The target is Lin1299 protein, and the binder is a 68-residue minibinder.

Target sequence: MTSKQKEFIDQLLLEKEWELTNDLQSYNDGEVTQEVAANIIEYLISCDDTANAAAIRVEMMNRMTDRQKNFITELLSEKIWKTTSEIEIFLSSNNTEVDKYTASVIIEYLLSCKNKYNLAI
Starting binder sequence: SAARRRRLRAERRALQRRFVRLYLQRARLRRGEDEGSPLTEEEIARAIRAVLRRMRDVFFALKAAERQ

Computed backbone of the complex, before any changes:
């Protein structure tokens, strides 16, 4: 199962009215193959939306991208910065707590910071 | 048991409502419309993620209980 398949299944499980299939039980118990994950996705897409589906979909679409994460990581290594509450959340091991808005706040702040000097270059 | 299923359904509904409330509250704070909020935007973001994680656990627990 790819990380993209896992993220999409987790999103669909919150958006959809579904029944506990054997494949979903296996998914909840551990990792499944890419083929089984694709079958789960096809099943969940066929299910009806919950009342909250639109809001959950927007919330999941607004999660920080890998590009933003990598850029923040690079900027943290290159800049002289002070810890903010946004940076503290980013530095926790849980990337799902940072959305695109918060990532943009961090990037904008870090771009305004002075670069470190490295005389050992 | 029927009692366990009833409690899990009630928890599912409560979590769904709490998510919408937090989602809307964050939107108001970002627009500058929620003076005097007891929670900061970062606290609301953490609360949203915790609710979504709990919803997944409750959804699976409910469906497992319904299979019994």
């Amino acid at each position: 199962m790819t990380s993209k398949q896992k993220e999409f299944i987790d999103q669909l499980l919150l958006e959809k009215e579904w029944e506990l299939t054997n494949d979903l039980q296996s998914y909840n118990d551990g990792e499944v193959t890419q083929e089984v994950a694709a079958n789960i996705i096809e099943y969940l897409i066929s299910c009806d939306d919950t009342a909250n589906a639109a809001a959950i979909r927007v919330e999941m679409m607004n999660r920080m991208t890998d590009r933003q994460k990598n850029f923040i990581t690079e900027l943290l290594s290159e800049k002289i910065w002070k810890t903010t509450s946004e940076i503290e959340i980013f530095l926790s091991s849980n990337n799902t707590e940072v959305d695109k808005y918060t990532a943009s706040v961090i990037i904008e702040y870090l771009l305004s910071c002075k670069n470190k000097y490295n005389l050992a270059i | 048991s029927a009692a366990r299923r009833r409690r899990l359904r009630a928890e599912r509904r409560a979590l769904q409502r709490r998510f919408v409330r937090l989602y809307l509250q964050r939107a108001r704070l970002r627009r500058g419309e929620d003076e005097g909020s007891p929670l900061t935007e970062e606290e609301i973001a953490r609360a949203i993620r915790a609710v979504l994680r709990r919803m997944r656990d409750v959804f699976f627990a409910l469906k497992a209980a319904e299979r019994q």

Both the structures and the verdicts on binding below were computed from predicted complexes, and nothing here was measured in a laboratory.

The first design combined two substitutions: arginine 26 to glutamine in the binder's first helix, and arginine 67 to valine near the end of its second. Arg26 had formed salt bridges with the target's Glu59 and Asp99, while Arg67 had rested on the target's Leu20 and hydrogen-bonded to its Asn22. The predicted effect was strongly negative, and the starting design remained the current lead. The model could no longer place the pair reliably, so there were no new contacts to read. A likely factor is that glutamine is neutral and cannot replace a positive charge between two acids, though valine 67 may have contributed too.

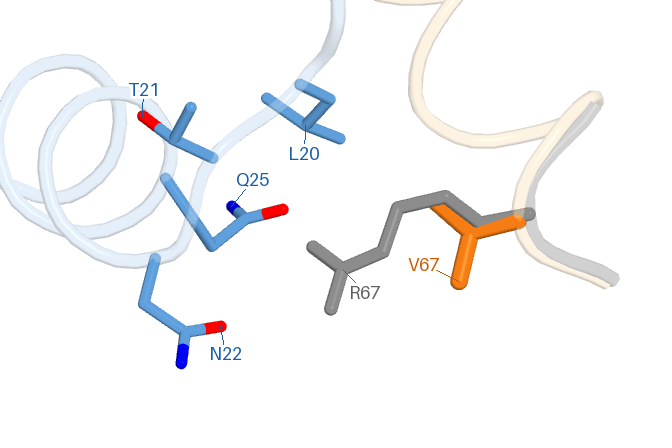
Arginine 67 to valine, laid onto the earlier pose, with the old side chain in gray, the new one in orange and the target's Leu20, Thr21, Asn22 and Gln25 in blue. Throughout, dashed lines are the polar contacts of just the one model drawn; the text counts only contacts that most of the models share.

The second design changed arginine 46 to isoleucine and lysine 63 to valine, both in the second helix. Arg46 had paired with the target's Glu97. Lys63 had lain against the target's Trp18 and hydrogen-bonded to its backbone. This design ranked far lower than the current lead and was dropped. Its interface was not predicted with any certainty. Both new side chains are purely nonpolar, so neither could supply the lost polar contacts, but the pair does not show which loss mattered more.

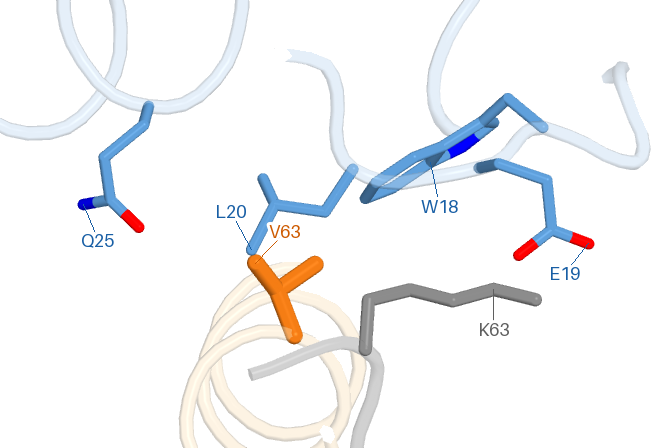
Lysine 63 to valine, laid onto the earlier pose, beside the target's Trp18, Glu19, Leu20 and Gln25.

Next came a single substitution, phenylalanine 60 to glutamate. In the second helix, Phe60 had filled a largely greasy pocket made by the target's Leu13, Trp18, Leu20, Leu24 and Asn28. Predicted binding was far weaker, so the phenylalanine stayed. No trustworthy arrangement of the complex emerged. The probable reason is that a charged side chain is costly to bury among leucines and a tryptophan.

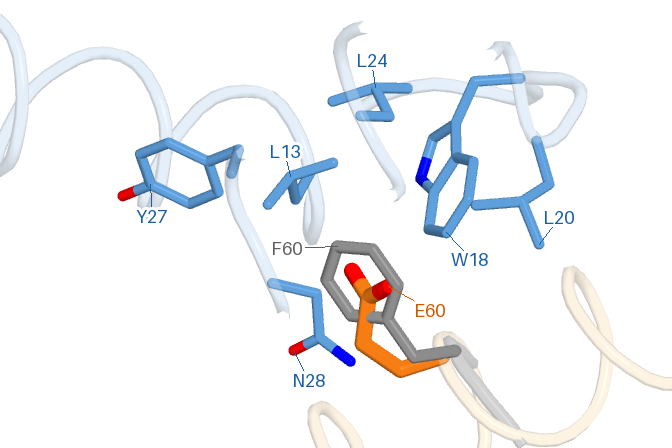
Phenylalanine 60 to glutamate, laid onto the earlier pose, among the target's Leu13, Trp18, Leu20, Leu24, Tyr27 and Asn28.

The fourth design made three substitutions in the second helix: glutamate 42 to alanine, alanine 45 to serine and arginine 49 to glutamine. Glu42 had touched the target's Ser85 and Ile89, Ala45 had only grazed Glu97, and Arg49 had lain along Glu97. The design was superior by the score, and all three changes were carried into a new current lead. Ala42 kept its contact with Ile89, Ser45 sat near Asp99 and Thr102, and Gln49 stayed on Glu97 while gaining a hydrogen bond to Glu59. That added bond may have helped, but the three effects cannot be separated. Elsewhere, the binder's Gln16 lost its packing against the target's Asn52.

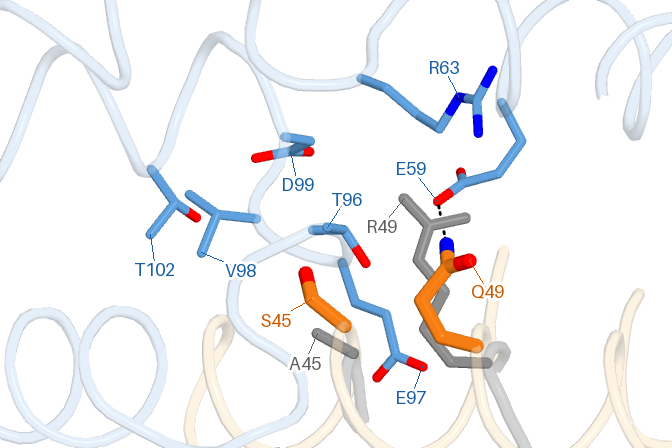
Arginine 49 to glutamine and alanine 45 to serine, near the target's Glu59, Arg63, Thr96, Glu97, Val98, Asp99 and Thr102.

The following design paired valine 20 to glutamine in the first helix with arginine 46 to proline in the second. Val20 had made only slight contact with the target's Asn52. In the current lead, Arg46 lay on the target's Ile89 and hydrogen-bonded to Ser92. Predicted binding was weaker, and neither change was kept. Gln20 did gain a hydrogen bond to Asn52, but Pro46 touched only Glu97. The binder's Ala42 and Phe59 also lost their contacts with Ile89 and Trp18. One new polar contact apparently did not make up for these losses.

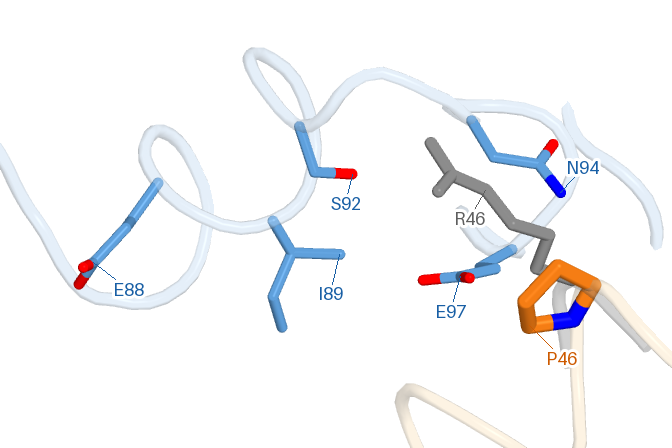
Arginine 46 to proline, near the target's Glu88, Ile89, Ser92, Asn94 and Glu97.

Arginine 30 to lysine and leucine 52 to alanine were then tested together. Arg30, in the first helix, had bridged to the target's Asp99 and lain against Tyr101; Leu52, in the second, had packed against Leu14. The design ranked far lower, leaving the current lead unchanged, and its binding pose was too uncertain to interpret. Lysine keeps the positive charge, so charge loss cannot be the explanation. Alanine's much smaller nonpolar surface is one plausible cause.

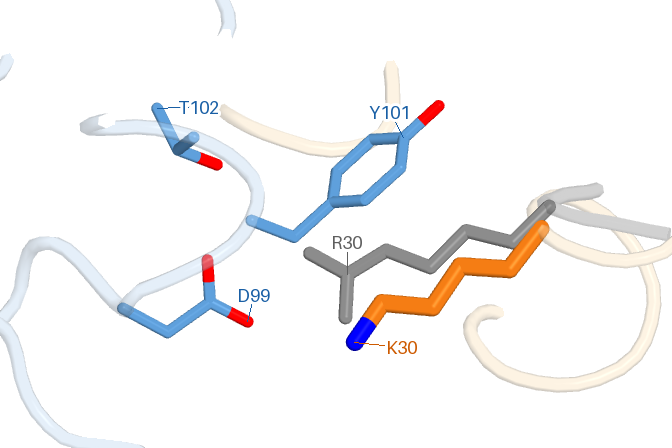
Arginine 30 to lysine, laid onto the earlier pose, beside the target's Asp99, Tyr101 and Thr102.

Arginine 46 to proline was next tried alone, again replacing a residue that touched the target's Ile89 and Ser92. The predicted effect was strongly negative, a larger drop than when the same change came with glutamine 20. Arginine therefore stayed. Pro46 came only marginally near Glu97, and the hydrogen bond from the binder's Gln16 backbone to Asn52 disappeared. Losing the arginine's contacts may have hurt in this setting.

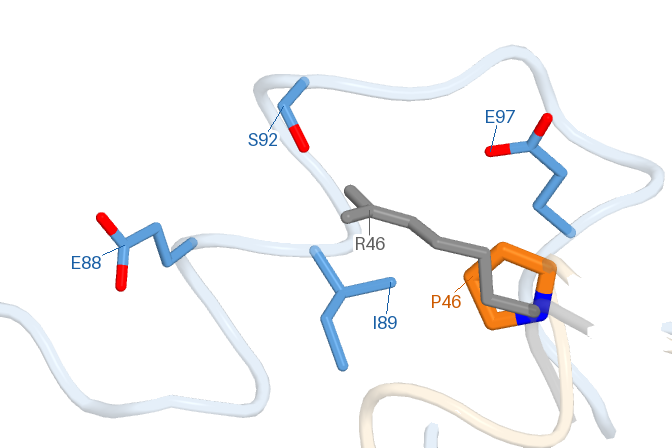
Arginine 46 to proline as a single change, near the target's Glu88, Ile89, Ser92 and Glu97.

Another design joined arginine 26 to phenylalanine, leucine 52 to isoleucine and arginine 56 to lysine. Arg26 had bridged to the target's Glu59 and Asp99, Leu52 had packed on Leu14, and Arg56 had bridged to Asp10. By the score this was far inferior, and nothing was kept. The prediction gave no dependable view of the new side chains. Phenylalanine cannot balance the two acids facing position 26, which may be part of the cause, whereas lysine 56 at least preserved a positive charge.

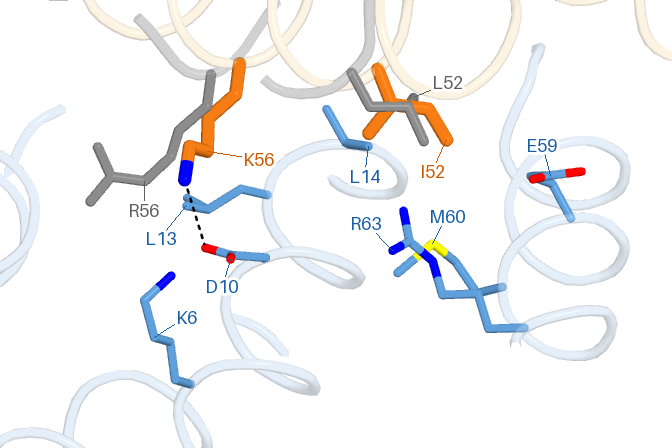
Arginine 56 to lysine and leucine 52 to isoleucine, near the target's Lys6, Asp10, Leu13, Leu14, Glu59, Met60 and Arg63.

Three second-helix positions changed in the next design: arginine 46 to histidine, glutamine 49 to aspartate and arginine 56 to alanine. The old residues had touched the target's Ile89 and Ser92, its Glu59 and Glu97, and its Asp10, respectively. Predicted binding was much weaker, so the current lead stood. Again, the contacts could not be resolved. Aspartate 49 would put a negative charge near two glutamates, a likely source of repulsion, although the other two changes could also have contributed.

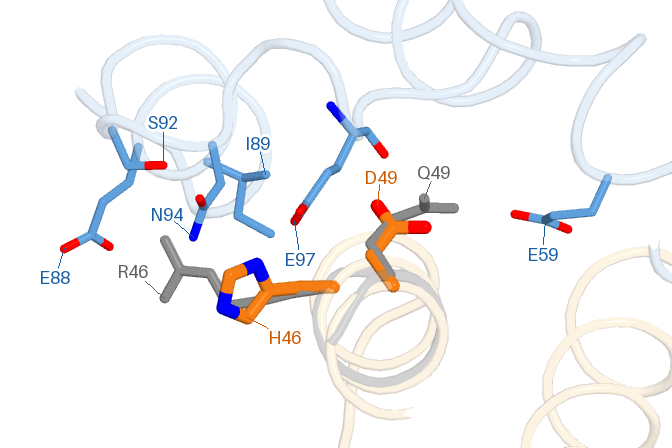
Glutamine 49 to aspartate and arginine 46 to histidine, laid onto the earlier pose, near the target's Glu59, Glu88, Ile89, Ser92, Asn94 and Glu97.

Leucine 52 to isoleucine then stood alone, changing the shape but not the greasy character of a side chain packed on the target's Leu14. The design ranked lower, and leucine was retained. Ile52 still met Leu14 and also reached Glu59, so its own contacts do not explain the result. The losses lay elsewhere: the binder's Arg30 left Tyr101, Ala42 left Ile89, and Gln16 lost its backbone hydrogen bond to Asn52, despite a new bond from Ser45 to Asp99.

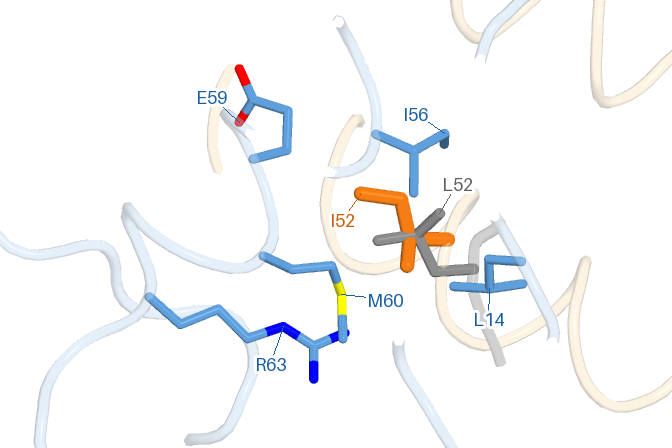
Leucine 52 to isoleucine, near the target's Leu14, Ile56, Glu59, Met60 and Arg63.

The next design combined glutamate 41 to alanine with arginine 46 to proline. Glu41 had touched the target's Tyr101, and Arg46 had met Ile89 and Ser92. This time the predicted effect was positive, and both substitutions entered the current lead. Ala41 made no lasting contact and Pro46 lay against Glu97, while the binder's Arg30 gained a hydrogen bond to Thr102. Since proline 46 alone had scored far worse, its value seems to depend on alanine 41. The contacts do not show why.

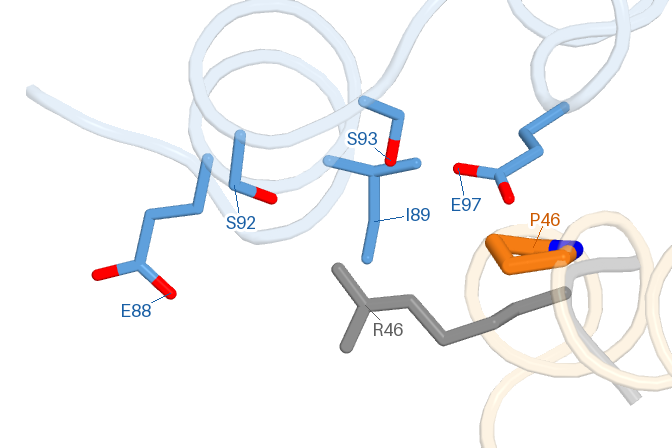
Arginine 46 to proline in the design with alanine 41, near the target's Glu88, Ile89, Ser92, Ser93 and Glu97.

Phenylalanine 19 to proline and arginine 56 to glutamine followed. Phe19, in the first helix, had packed on the target's Ala55 and Ile56; Arg56 had bridged to Asp10 while sitting close to the like-charged Lys6. The design ranked far lower and was set aside, with no reliable placement on the target. Proline tends to disrupt the middle of a helix and also lacks phenylalanine's broad nonpolar surface, so it is a likely contributor. Losing the charge at position 56 may have added to the damage.

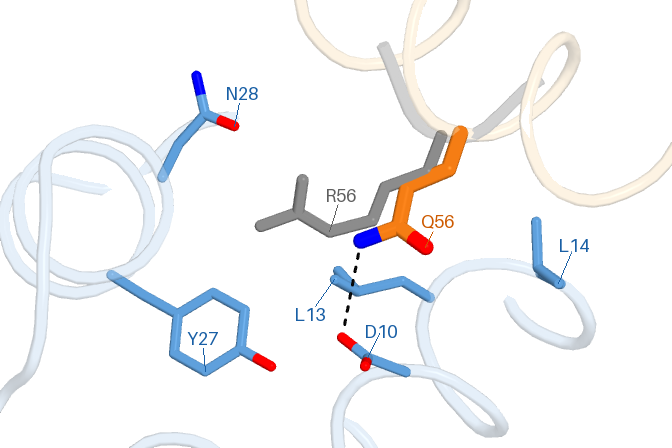
Arginine 56 to glutamine, near the target's Asp10, Leu13, Leu14, Tyr27 and Asn28.

Alanine 42 to glutamine was a single change at a second-helix position that had rested on the target's Glu86. It proved inferior by the score, and alanine stayed. Gln42 still touched Glu86, but the binder's Arg30 lost its hydrogen bond to Thr102 and Pro46 its contact with Glu97. The longer side chain may simply fit less well here.

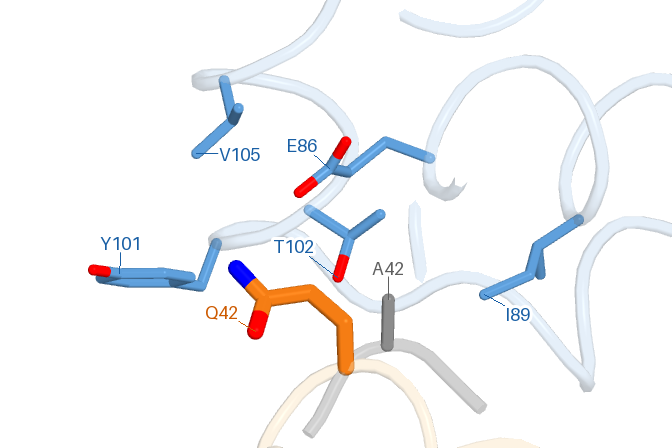
Alanine 42 to glutamine, near the target's Glu86, Ile89, Tyr101, Thr102 and Val105.

Phenylalanine 59 to leucine exchanged an aromatic side chain for a smaller greasy one. Phe59 had packed on the target's Leu14 and Trp18. Predicted binding was stronger, and leucine 59 joined the current lead. Leu59 kept Trp18 but gave up Leu14, while the binder's Arg12 formed a new salt bridge with the target's Glu17. That pairing of opposite charges may account for some of the gain.

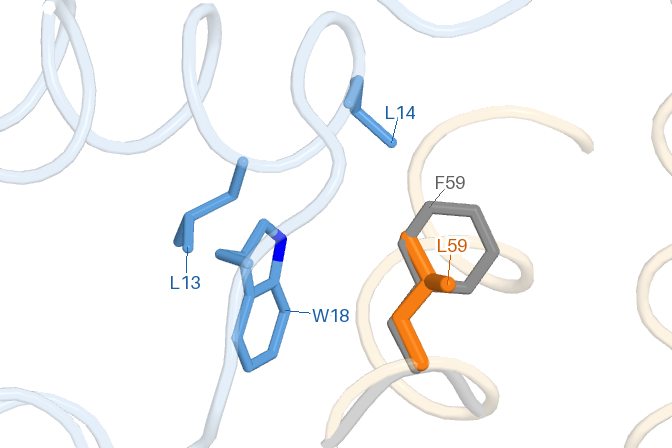
Phenylalanine 59 to leucine, near the target's Leu13, Leu14 and Trp18.

The next pair was alanine 42 to threonine and phenylalanine 60 to glutamine. Ala42 had made light contact with the target's Glu86, Ile89 and Thr102, while Phe60 still occupied the pocket around Leu13, Trp18, Leu20, Leu24 and Asn28. The predicted effect was strongly negative, and both original residues stayed. No firm interface was predicted. Glutamine is uncharged but still polar, so it probably suits that pocket poorly, as glutamate had.

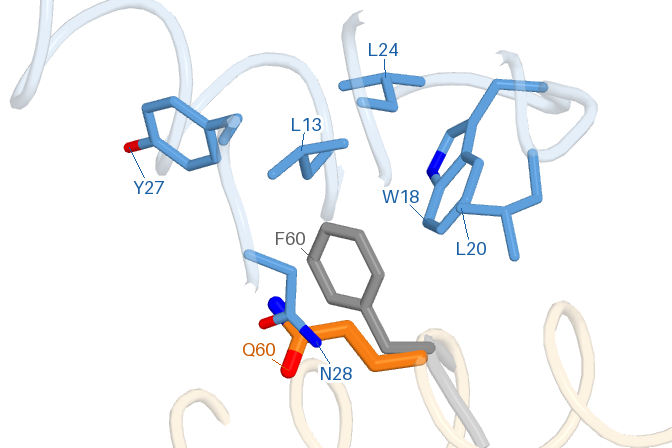
Phenylalanine 60 to glutamine, laid onto the earlier pose, among the target's Leu13, Trp18, Leu20, Leu24, Tyr27 and Asn28.

Valine 20 to asparagine and proline 46 to histidine came next. Val20 had barely met the target's Asn52, and Pro46 had packed on Ile89 and Glu97. The design ranked lower, so neither change was adopted. Asn20 gained little, while His46 kept Ile89 and hydrogen-bonded to Glu97. Ser45 also gained a bond to Asp99, but Phe19 lost Glu59 and Arg30 lost its bond to Thr102. The local contacts alone do not explain the decline.

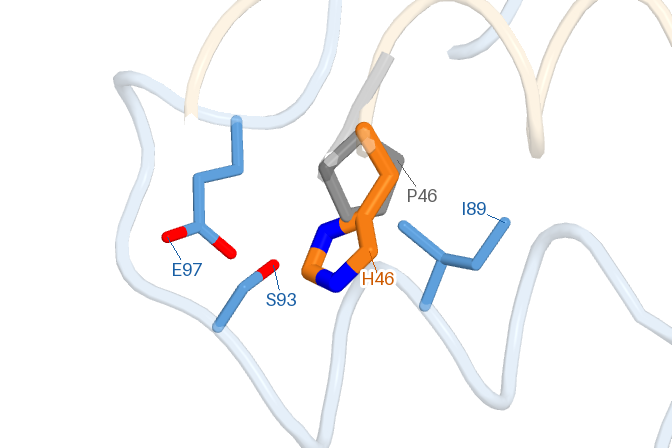
Proline 46 to histidine, near the target's Ile89, Ser93 and Glu97.

Arginine 30 to serine was then joined with leucine 52 to glutamine. Arg30 had bridged to the target's Asp99, packed on Tyr101 and hydrogen-bonded to Thr102; Leu52 had packed on Leu14. Predicted binding was far weaker, and the current lead was unchanged. The complex could not be modelled convincingly. Serine is short and neutral, and glutamine puts polarity against a leucine, so either change could plausibly have hurt.

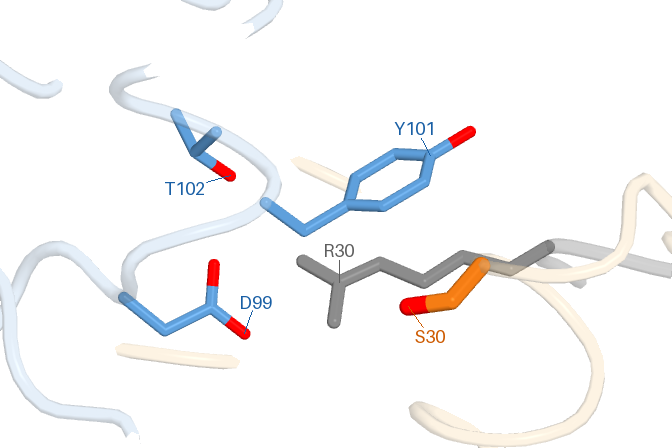
Arginine 30 to serine, laid onto the earlier pose, beside the target's Asp99, Tyr101 and Thr102.

Another design changed glutamine 16 to asparagine in the first helix and leucine 52 to methionine in the second. Gln16 had barely touched the target's Asn52, and Leu52 had packed on Leu14. The design ranked higher, and both substitutions were kept. Asn16 hydrogen-bonded to Asn52, while Met52 held Leu14 and also reached Ile56, Glu59 and Met60. Methionine's long, flexible, nonpolar side chain may suit this surface, but the two contributions remain unseparated. The binder's Phe19 lost its contact with Glu59.

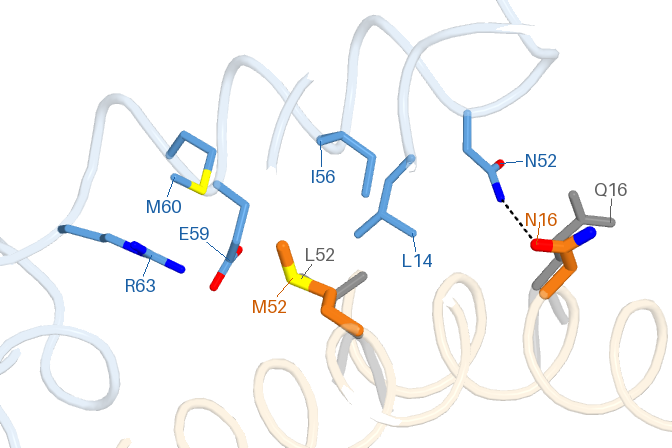
Leucine 52 to methionine and glutamine 16 to asparagine, near the target's Leu14, Asn52, Ile56, Glu59, Met60 and Arg63.

That last design was the best overall, with predicted binding far stronger than the start's. It carries asparagine 16, alanines 41 and 42, serine 45, proline 46, glutamine 49, methionine 52 and leucine 59.

Final binder sequence: SAARRRRLRAERRALNRRFVRLYLQRARLRRGEDEGSPLTAAEISPAIQAVMRRMRDVLFALKAAERQ

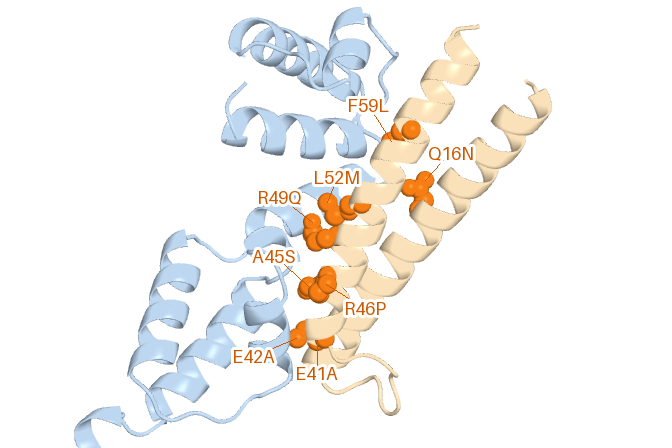
The whole final complex, with the target in pale blue, the binder in pale orange and the side chains that differ from the start shown as orange spheres.

For this target, the predictions favor a greasy core flanked by positive charges. The clearest demand is at binder position 60, where phenylalanine fills the pocket around the target's Leu13, Trp18, Leu20 and Leu24; glutamate alone failed badly there by the score, and glutamine did so in a pair. Position 52 also favors a nonpolar side chain, with methionine in the best design and isoleucine ranking below leucine. Leucine suits position 59, against Trp18.

Around that core, arginines at 26 and 30 face the target's acidic Glu59 and Asp99, and Arg56 sits by Asp10. Every replacement at these positions ranked far lower, but always alongside other changes, so their individual importance is likely rather than shown. The same caution applies to Lys63 beside Trp18. At position 49, neutral glutamine can bond to Glu59, while an acid there is best avoided. Position 42 seems to prefer a small alanine. Position 46 depends on its surroundings: proline was favored only together with alanine 41, so a substitution rejected in one design may merit another try in a different one.